# Redesigning a minibinder against an SRPBCC family protein, variant by variant

The target is an SRPBCC family protein from a Planctomycetaceae bacterium.

Target sequence: MPSHTVEAVAQISNPPEDVIAYVANAQNRTLYLAPLTSISNVQGESTEVGSSWSWCWSMLGIDFEGVGTCTQYEAGKCYAFKTEGGIESTFTYRVEADGNGSTLTITVDFETPAAVLALPGGEGLLEKLEQSEAETTVQNLKSILDQ

Starting binder: EAAEELARAFADFADAYDGGDLEDITDEALDSFQELIDEYYPENSDSGDRFYKIALILYAFLKQEVEEERRR

Structure prediction before any mutation:
């Protein structure tokens, strides 16, 4: 299964600890992931590796359901989770101190489904979708966290 | 045959997206694309249902980008 990575970056006027804490809090997730409509069935602390939650995703009337699982947490540095039930992806939120604020990098690693691989151009279109969503997410977080 | 038509549609739309020709895509072309997805990915299992939904998300993304381009 081919793996792909897309990346989006923004400068945020908040310290790294505050950025990662915001992202890691499951209660905030529907605010910065626009298609995400709900989080439920939370198992464990959201910053605990192996903690999980159920998610509902809606885009243009098309609904997905699945499970997210925390795969990495380092206060003030990194929060990552893997999603199953849609396009299987790992979202990594990484921050570096940048003056009085942060440089936030969102990385999305995803596996192209076999059905999409069989279609010329489908893999490229999926990559564009993931890039667009990553860019939207980093800009939402910037808007929220830049005061 | 349906598979070949769907593959050609994906390739044509990806080319239009890369070439900046999204505004030339008509509502009729988008409707035809959705009909091909419905014909090719019949809902009949958990795996098939997921792949059908992924194809629909790609369609929805393309439609959203076409509509956004039209507003410019």
């Amino acid at each position: 299964m081919p793996s792909h990575t897309v990346e989006a970056v923004a400068q945020i006027s908040n310290p790294p600890e505050d950025v990662i804490a915001y992202v890691a809090n499951a209660q905030n997730r529907t605010l910065y992931l626009a298609p995400l409509t709900s989080i439920s069935n939370v198992q464990g602390e959201s910053t605990e590796v192996g903690s999980s939650w159920s998610w509902c995703w809606s885009m243009l009337g098309i609904d997905f359901e699945g499970v997210g699982t925390c795969t990495q947490y380092e206060a003030g540095k990194c929060y990552a989770f893997k999603t199953e039930g849609g396009i299987e992806s790992t979202f990594t939120y990484r921050v570096e101190a940048d003056g009085n604020g942060s440089t936030l990098t969102i990385t999305v690693d995803f596996e192209t489904p076999a059905a999409v691989l069989a279609l010329p151009g489908g893999e490229g279109l999926l990559e564009k979708l993931e890039q667009s969503e990553a860019e939207t997410t980093v800009q939402n977080l910037k808007s929220i966290l830049d005061q | 045959e349906a598979a070949e038509e769907l593959a050609r549609a994906f390739a044509d739309f990806a080319d239009a997206y890369d070439g900046g020709d999204l505004e030339d895509i008509t509502d009729e072309a988008l409707d035809s694309f959705q009909e091909l997805i419905d014909e090719y990915y019949p809902e009949n299992s958990d795996s098939g249902d997921r792949f059908y939904k992924i194809a629909l998300i790609l369609y929805a993304f393309l439609k959203q980008e076409v509509e956004e381009e039209r507003r410019r």

Every structure and every effect described here was computed, not measured: each reported effect rests on how a structure prediction model scored the interface.

1. The first variant was p.Asp18Asn/p.Leu58Ala, one mutation in the binder's helix 1 and one in helix 3. Binding-wise, it was predicted to be impaired, so the starting design stayed the best so far. Asparagine removes a negative charge, and alanine cuts a greasy side chain down to a stub. The model could not settle on how the binder sits, either before or after the change, so there are no contacts to explain the drop, and the two mutations cannot be separated.

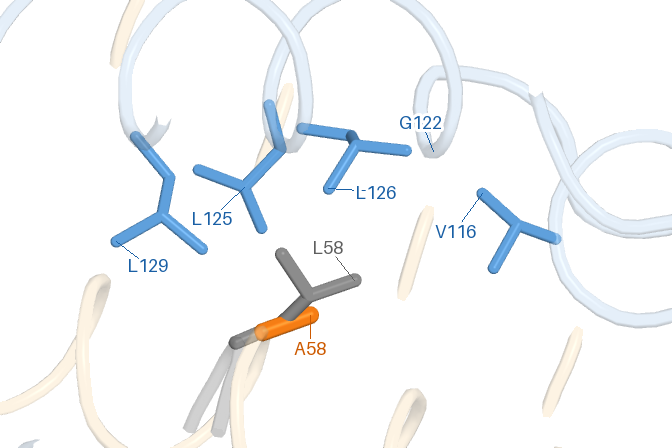
p.Leu58Ala, with the old side chain in gray, the new one in orange and target residues Val116, Gly122, Leu125, Leu126 and Leu129 in blue. In every panel, a dashed line is a polar contact in that particular model; the text goes by what most predictions agree on, which may be fewer bonds.

2. Next came p.Phe61Ile alone, in helix 3. With isoleucine at this position, the binder's engagement with the target was predicted to be impaired, and phenylalanine was kept. The swap trades a flat aromatic ring for a smaller, branched greasy side chain. Again there was no dependable placement on either side of the comparison, so the loss could reflect the missing ring, but the contacts cannot confirm it.

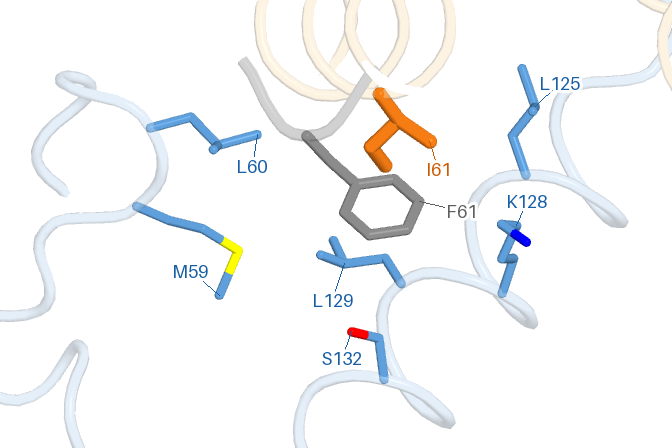
p.Phe61Ile, near target residues Met59, Leu60, Leu125, Lys128, Leu129 and Ser132.

3. The third variant, p.Ile54Phe, also changed helix 3. Following this mutation, the complex with the target was predicted to be more stable, and Phe54 was carried forward. The model now placed the binder with confidence. Phe54 sat against the target's Phe64, Ile87, Pro113, Ala115 and Val116, an almost entirely greasy patch. A large aromatic side chain probably suits that patch because it can cover more of it than isoleucine could.

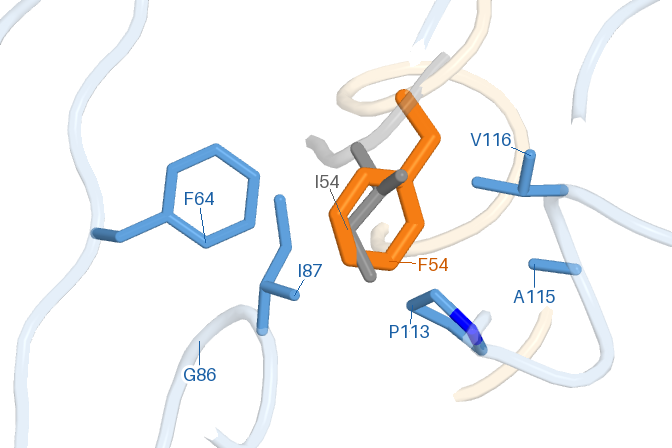
p.Ile54Phe, near target residues Phe64, Gly86, Ile87, Pro113, Ala115 and Val116.

4. p.Asp18Leu/p.Ile57Leu paired a helix 1 mutation with one in helix 3. My guess, from the model, is that the pair strengthens binding, and both were kept. Asp18 had formed a salt bridge with the target's Lys128; Leu18 gave that up and lay against the same lysine instead. Ile57 had touched Met59 and Phe64, and Leu57 added Ile62 and Leu129. The wider greasy contact at 57 may have outweighed the lost charge pair, though the mutations were not tested apart.

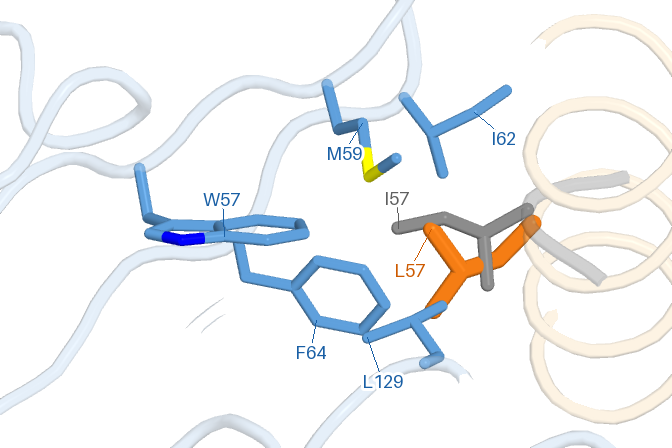
p.Ile57Leu, near target residues Trp57, Met59, Ile62, Phe64 and Leu129.

5. p.Leu56Arg/p.Leu58Pro changed two helix 3 leucines. Binding-wise, this variant was predicted to be impaired, and the best design so far kept both leucines. Leu56 had rested on the target's Ile62, and Leu58 on Gly122, Leu125 and Leu126. With the mutations, the model lost its confident placement. A charged arginine is a poor match for Ile62, and proline fits badly within a helix, so either could have contributed.

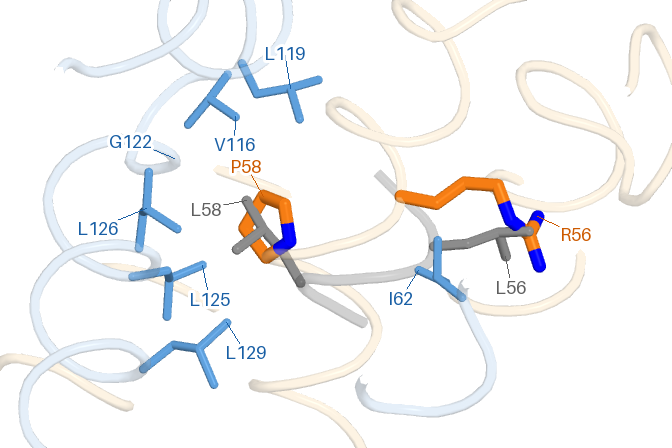
p.Leu56Arg and p.Leu58Pro, near target residues Ile62, Val116, Leu119, Gly122, Leu125, Leu126 and Leu129.

6. p.Ala14Asn/p.Tyr17Glu/p.Phe51Met spread across helices 1 and 3. If the binder took on all three, its engagement with the target was predicted to be severely impaired, and none was kept. Ala14 had touched the target's Gly121 and Leu125, Tyr17 had covered Leu125 and Lys128, and Phe51 had sat on Ala115 and Ala118. No reliable placement survived. One likely factor is the polar and charged side chains introduced beside Leu125, but the trial does not isolate a culprit.

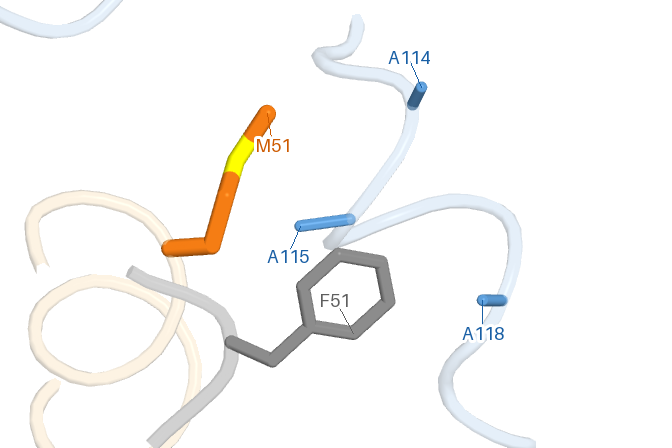
p.Phe51Met, near target residues Ala114, Ala115 and Ala118.

7. p.Leu56Lys/p.Leu57Phe/p.Leu58Thr replaced three neighboring leucines in helix 3. Following these mutations, the complex with the target was predicted to be far less stable, and the leucines stayed. Before the change, Leu56 met Ile62, Leu57 met Met59, Ile62, Phe64 and Leu129, and Leu58 met Gly122, Leu125 and Leu126, all on the target. Afterward the placement was uncertain. Putting charge at 56 and polarity at 58 probably suited these greasy surroundings poorly; the share due to Phe57 is unknown.

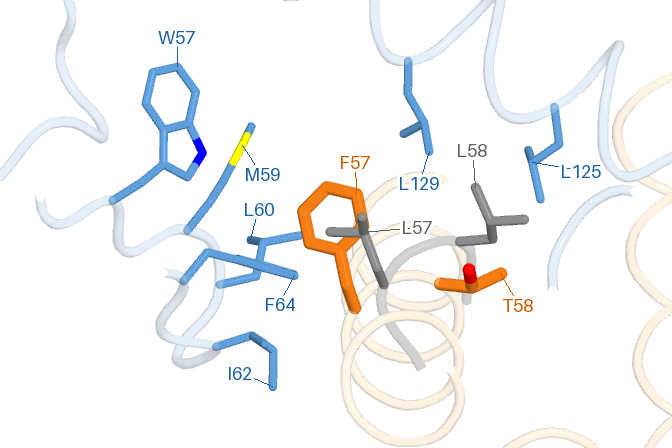
p.Leu57Phe and p.Leu58Thr, near target residues Trp57, Met59, Leu60, Ile62, Phe64, Leu125 and Leu129.

8. p.Ala55Ile/p.Phe61His again altered helix 3. My guess, following the model, is that the pair weakens binding considerably, and neither was carried forward. Ala55 had been a small contact against the target's Leu119, while Phe61 had lain across Lys128, Leu129 and Ser132. The new version had no confident placement. Isoleucine is bulkier than alanine and histidine is more polar than phenylalanine, so a poorer fit at either position is plausible.

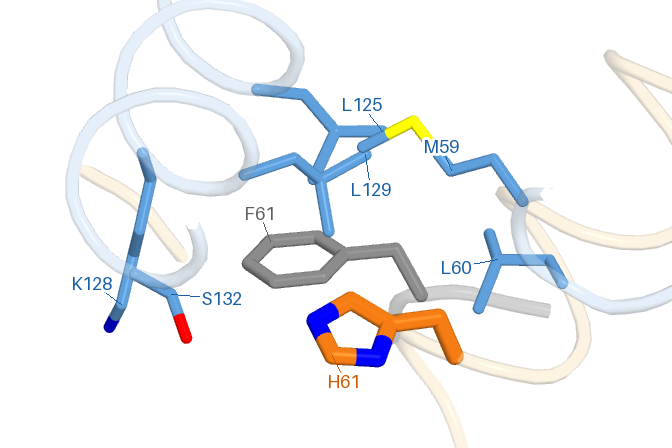
p.Phe61His, near target residues Met59, Leu60, Leu125, Lys128, Leu129 and Ser132.

9. p.Leu58Tyr tested a single helix 3 mutation. Binding-wise, it was predicted to be impaired, so Leu58 remained. That leucine had been nestled against the target's Gly122, Leu125 and Leu126, and with tyrosine the model no longer gave a dependable placement. Tyrosine is larger and carries a polar hydroxyl, either of which may be unwelcome among these residues.

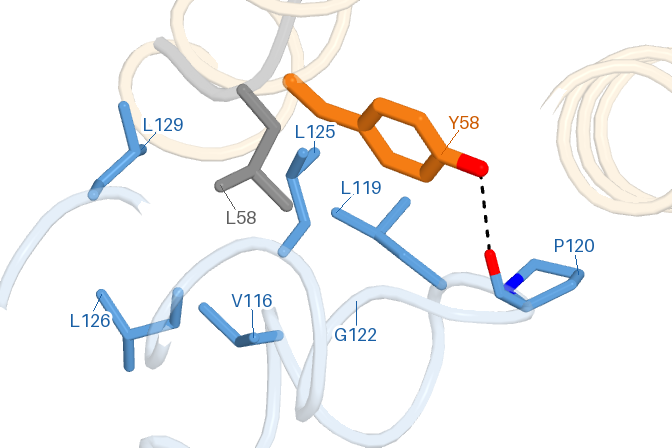
p.Leu58Tyr, near target residues Val116, Leu119, Pro120, Gly122, Leu125, Leu126 and Leu129.

10. p.Ala60Arg/p.Leu62Met/p.Gln64Arg changed three positions toward the end of helix 3. With all three in place, the binder's engagement with the target was predicted to be enhanced, and they were carried forward together. Arg60 kept Ala60's contact with the target's Leu60 and added a hydrogen bond to that residue's backbone. Met62 reached Leu125, which Leu62 had not steadily touched, and Arg64 made only slight contact with Leu60, Ser132 and Glu133. Elsewhere, the binder's Ala11 met Pro120 and Leu57 met Leu60. Arginine's length and polar end probably helped at 60, but the gain belongs to the set.

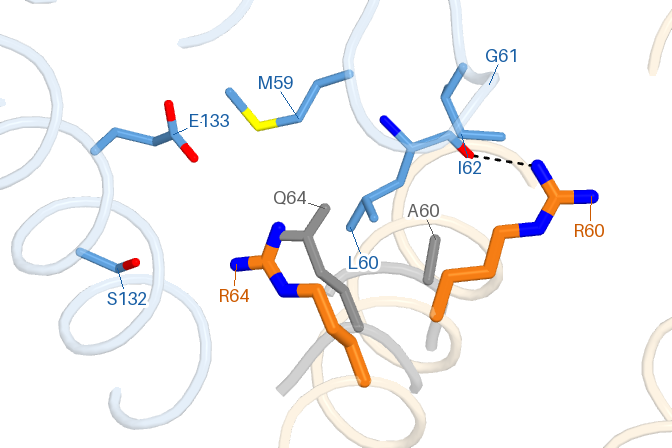
p.Ala60Arg and p.Gln64Arg, near target residues Met59, Leu60, Gly61, Ile62, Ser132 and Glu133.

11. p.Arg60Val then revisited one of those positions alone. Following this mutation, the complex with the target was predicted to be less stable, and Arg60 was retained. Val60 still touched the target's Leu60 and gained Ile62, but the hydrogen bond to the Leu60 backbone disappeared, as did the binder's Leu57 contact with Leu60. Phe61 picked up Ser132, and Arg64 formed a salt bridge with Glu133. Those gains apparently did not make up for the losses, perhaps because valine cannot supply the side-chain hydrogen bond.

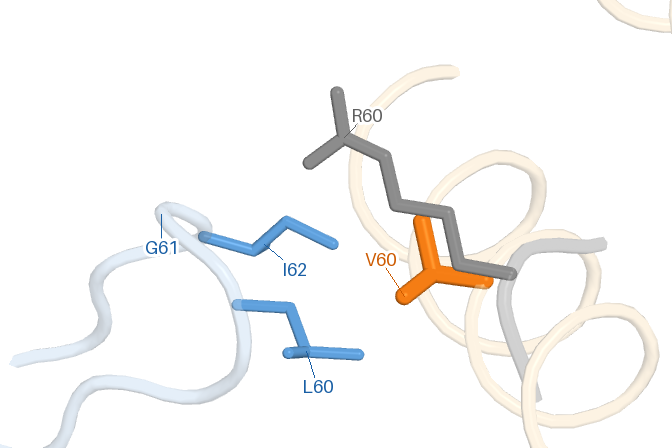
p.Arg60Val, near target residues Leu60, Gly61 and Ile62.

12. p.Tyr17Trp/p.Phe54Trp/p.Leu58Lys combined one helix 1 mutation with two in helix 3. My guess, based on the prediction, is that the set weakens binding badly, and all three were dropped. Tyr17 had covered the target's Leu125 and Lys128, Phe54 had filled the patch around Phe64, Ile87, Pro113 and Val116, and Leu58 had met Val116, Gly122, Leu125 and Leu126. The confident placement was lost. A charged lysine among those last residues is a likely problem, and the extra bulk of tryptophan may be another.

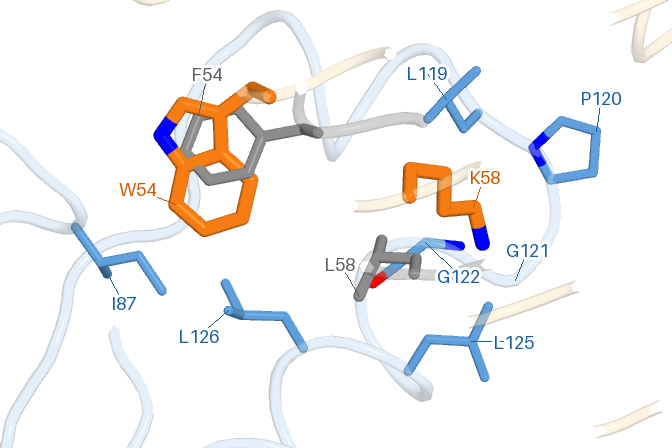
p.Phe54Trp and p.Leu58Lys, near target residues Ile87, Leu119, Pro120, Gly121, Gly122, Leu125 and Leu126.

13. p.Phe13Leu was a single mutation in helix 1. Binding-wise, the variant was predicted to be greatly improved, and Leu13 was carried forward. Neither side chain steadily touched the target. The differences appeared at its neighbors: Phe10 gained the target's Gly122, and Leu18 gained Gly121 and Leu125. The smaller leucine may have let helix 1 settle closer, an indirect effect that the contacts suggest but do not prove.

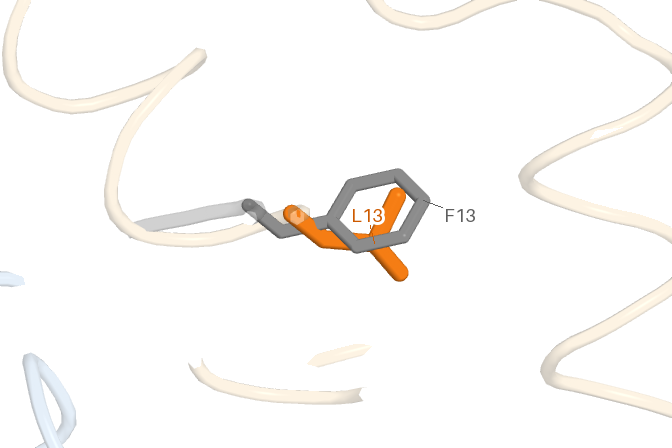
p.Phe13Leu, with no target residue close enough to be drawn.

14. p.Leu6Val/p.Tyr41Lys/p.Glu68Arg touched helix 1, a loop and helix 3. If the binder took on these mutations, its engagement with the target was predicted to be enhanced, and all three were kept. None of the positions steadily met the target before or after. The only new contact was between the binder's Leu58 and the target's Val116, which is too little to explain the gain or to credit any one mutation.

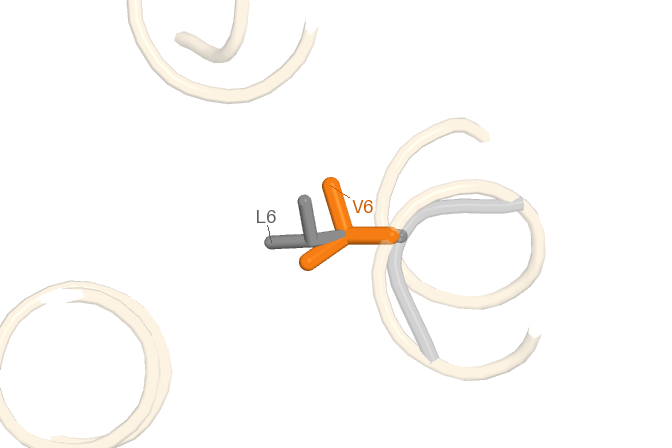
p.Leu6Val, with no target residue close enough to be drawn.

15. p.Ala11Ile/p.Phe51Tyr/p.Arg64Leu mixed helix 1 and helix 3. Following these mutations, the complex with the target was predicted to be far less stable, and none was kept. Yet Ile11 still touched the target's Pro120, and Tyr51 still touched Ala118 and Leu119. Leu64 lost Arg64's slight contacts with Ser132 and Glu133, while Phe61 gained Ser132. Such small shifts do not account for so large a drop.

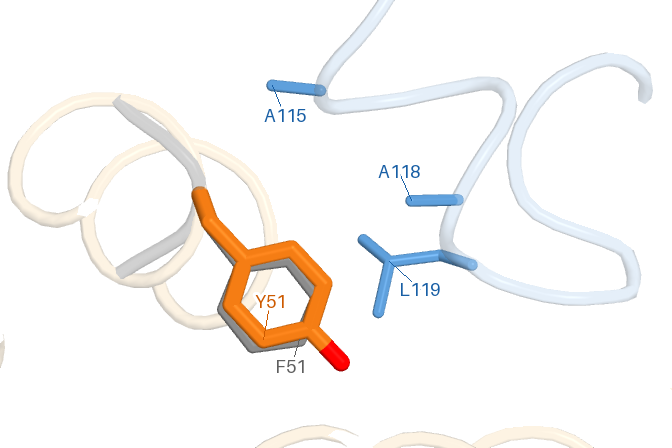
p.Phe51Tyr, near target residues Ala115, Ala118 and Leu119.

16. p.Ala3Tyr put a large aromatic side chain near the start of helix 1. My guess, in line with the model, is that it leaves binding about unchanged, and the best design so far kept Ala3. Neither residue steadily touched the target, which fits a position lying outside the interface.

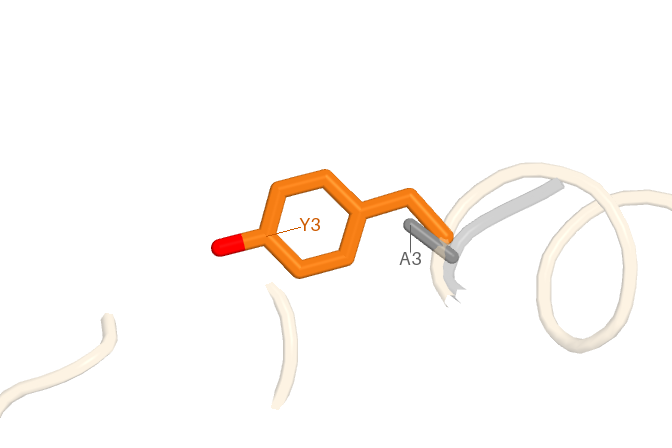
p.Ala3Tyr, with no target residue close enough to be drawn.

17. p.Glu1Ser/p.Ala7Val changed the loop at the binder's start and a helix 1 position. Binding-wise, the variant was predicted to be improved, and both mutations were carried forward. Ala7 had only grazed the target's Ala118, Leu119 and Pro120; Val7 settled firmly on Pro120. Phe51 lost its contact with Ala118, and residue 1 met nothing steadily in either form. Valine's larger greasy surface may have helped, though Ser1 was never tested apart from it.

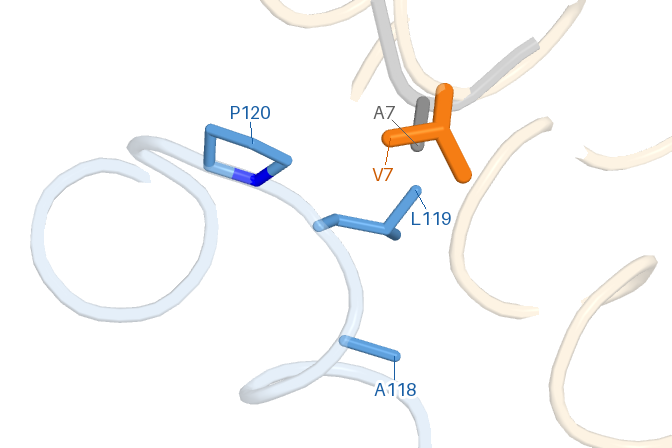
p.Ala7Val, near target residues Ala118, Leu119 and Pro120.

That last variant was the best design overall, predicted to be far better than the starting binder.

Final binder: SAAEEVVRAFADLADAYLGGDLEDITDEALDSFQELIDEYKPENSDSGDRFYKFALLLYRFMKREVERERRR

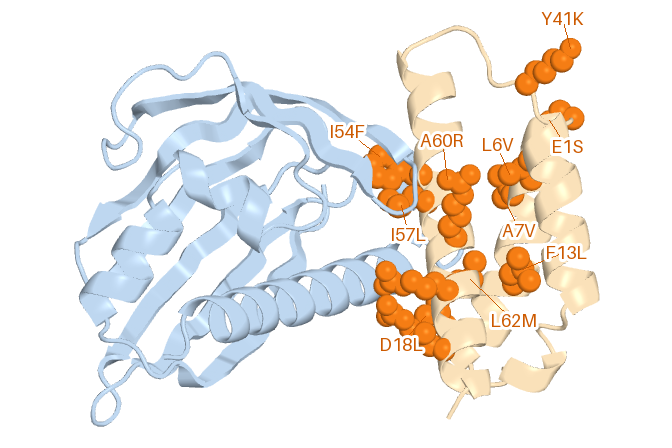
The whole final complex, with the target in pale blue, the binder in pale orange and the side chains that differ from the start as orange spheres.

What does this target want from a binder? The predictions favor a greasy face on helix 3, backed by helix 1. Phe54 suits the patch around Phe64, Ile87, Pro113 and Val116, while Leu56, Leu57 and Leu58 cover Ile62, Met59 and the Leu125 region. Leucine at 58 has the firmest support, since every replacement tried there did worse, including tyrosine alone. Phe61 also looks worth keeping, as do Phe51 and Tyr17, though the evidence on those two comes only from combined mutations.

Polar reach helps at the edges. Arg60, hydrogen-bonded to the Leu60 backbone, was predicted to be better than valine. Arg50 and Lys53 also hydrogen-bond to target backbone, at Gly85 and Gly86 and at Asp63, but neither was ever varied. On helix 1, Leu18 and Val7 add greasy contact, and Leu13 is favored over phenylalanine without touching the target.

The predictions advise against charge at 56 or 58, and give reason for caution about extra bulk at 54 and 55, where the tests were combined with other mutations.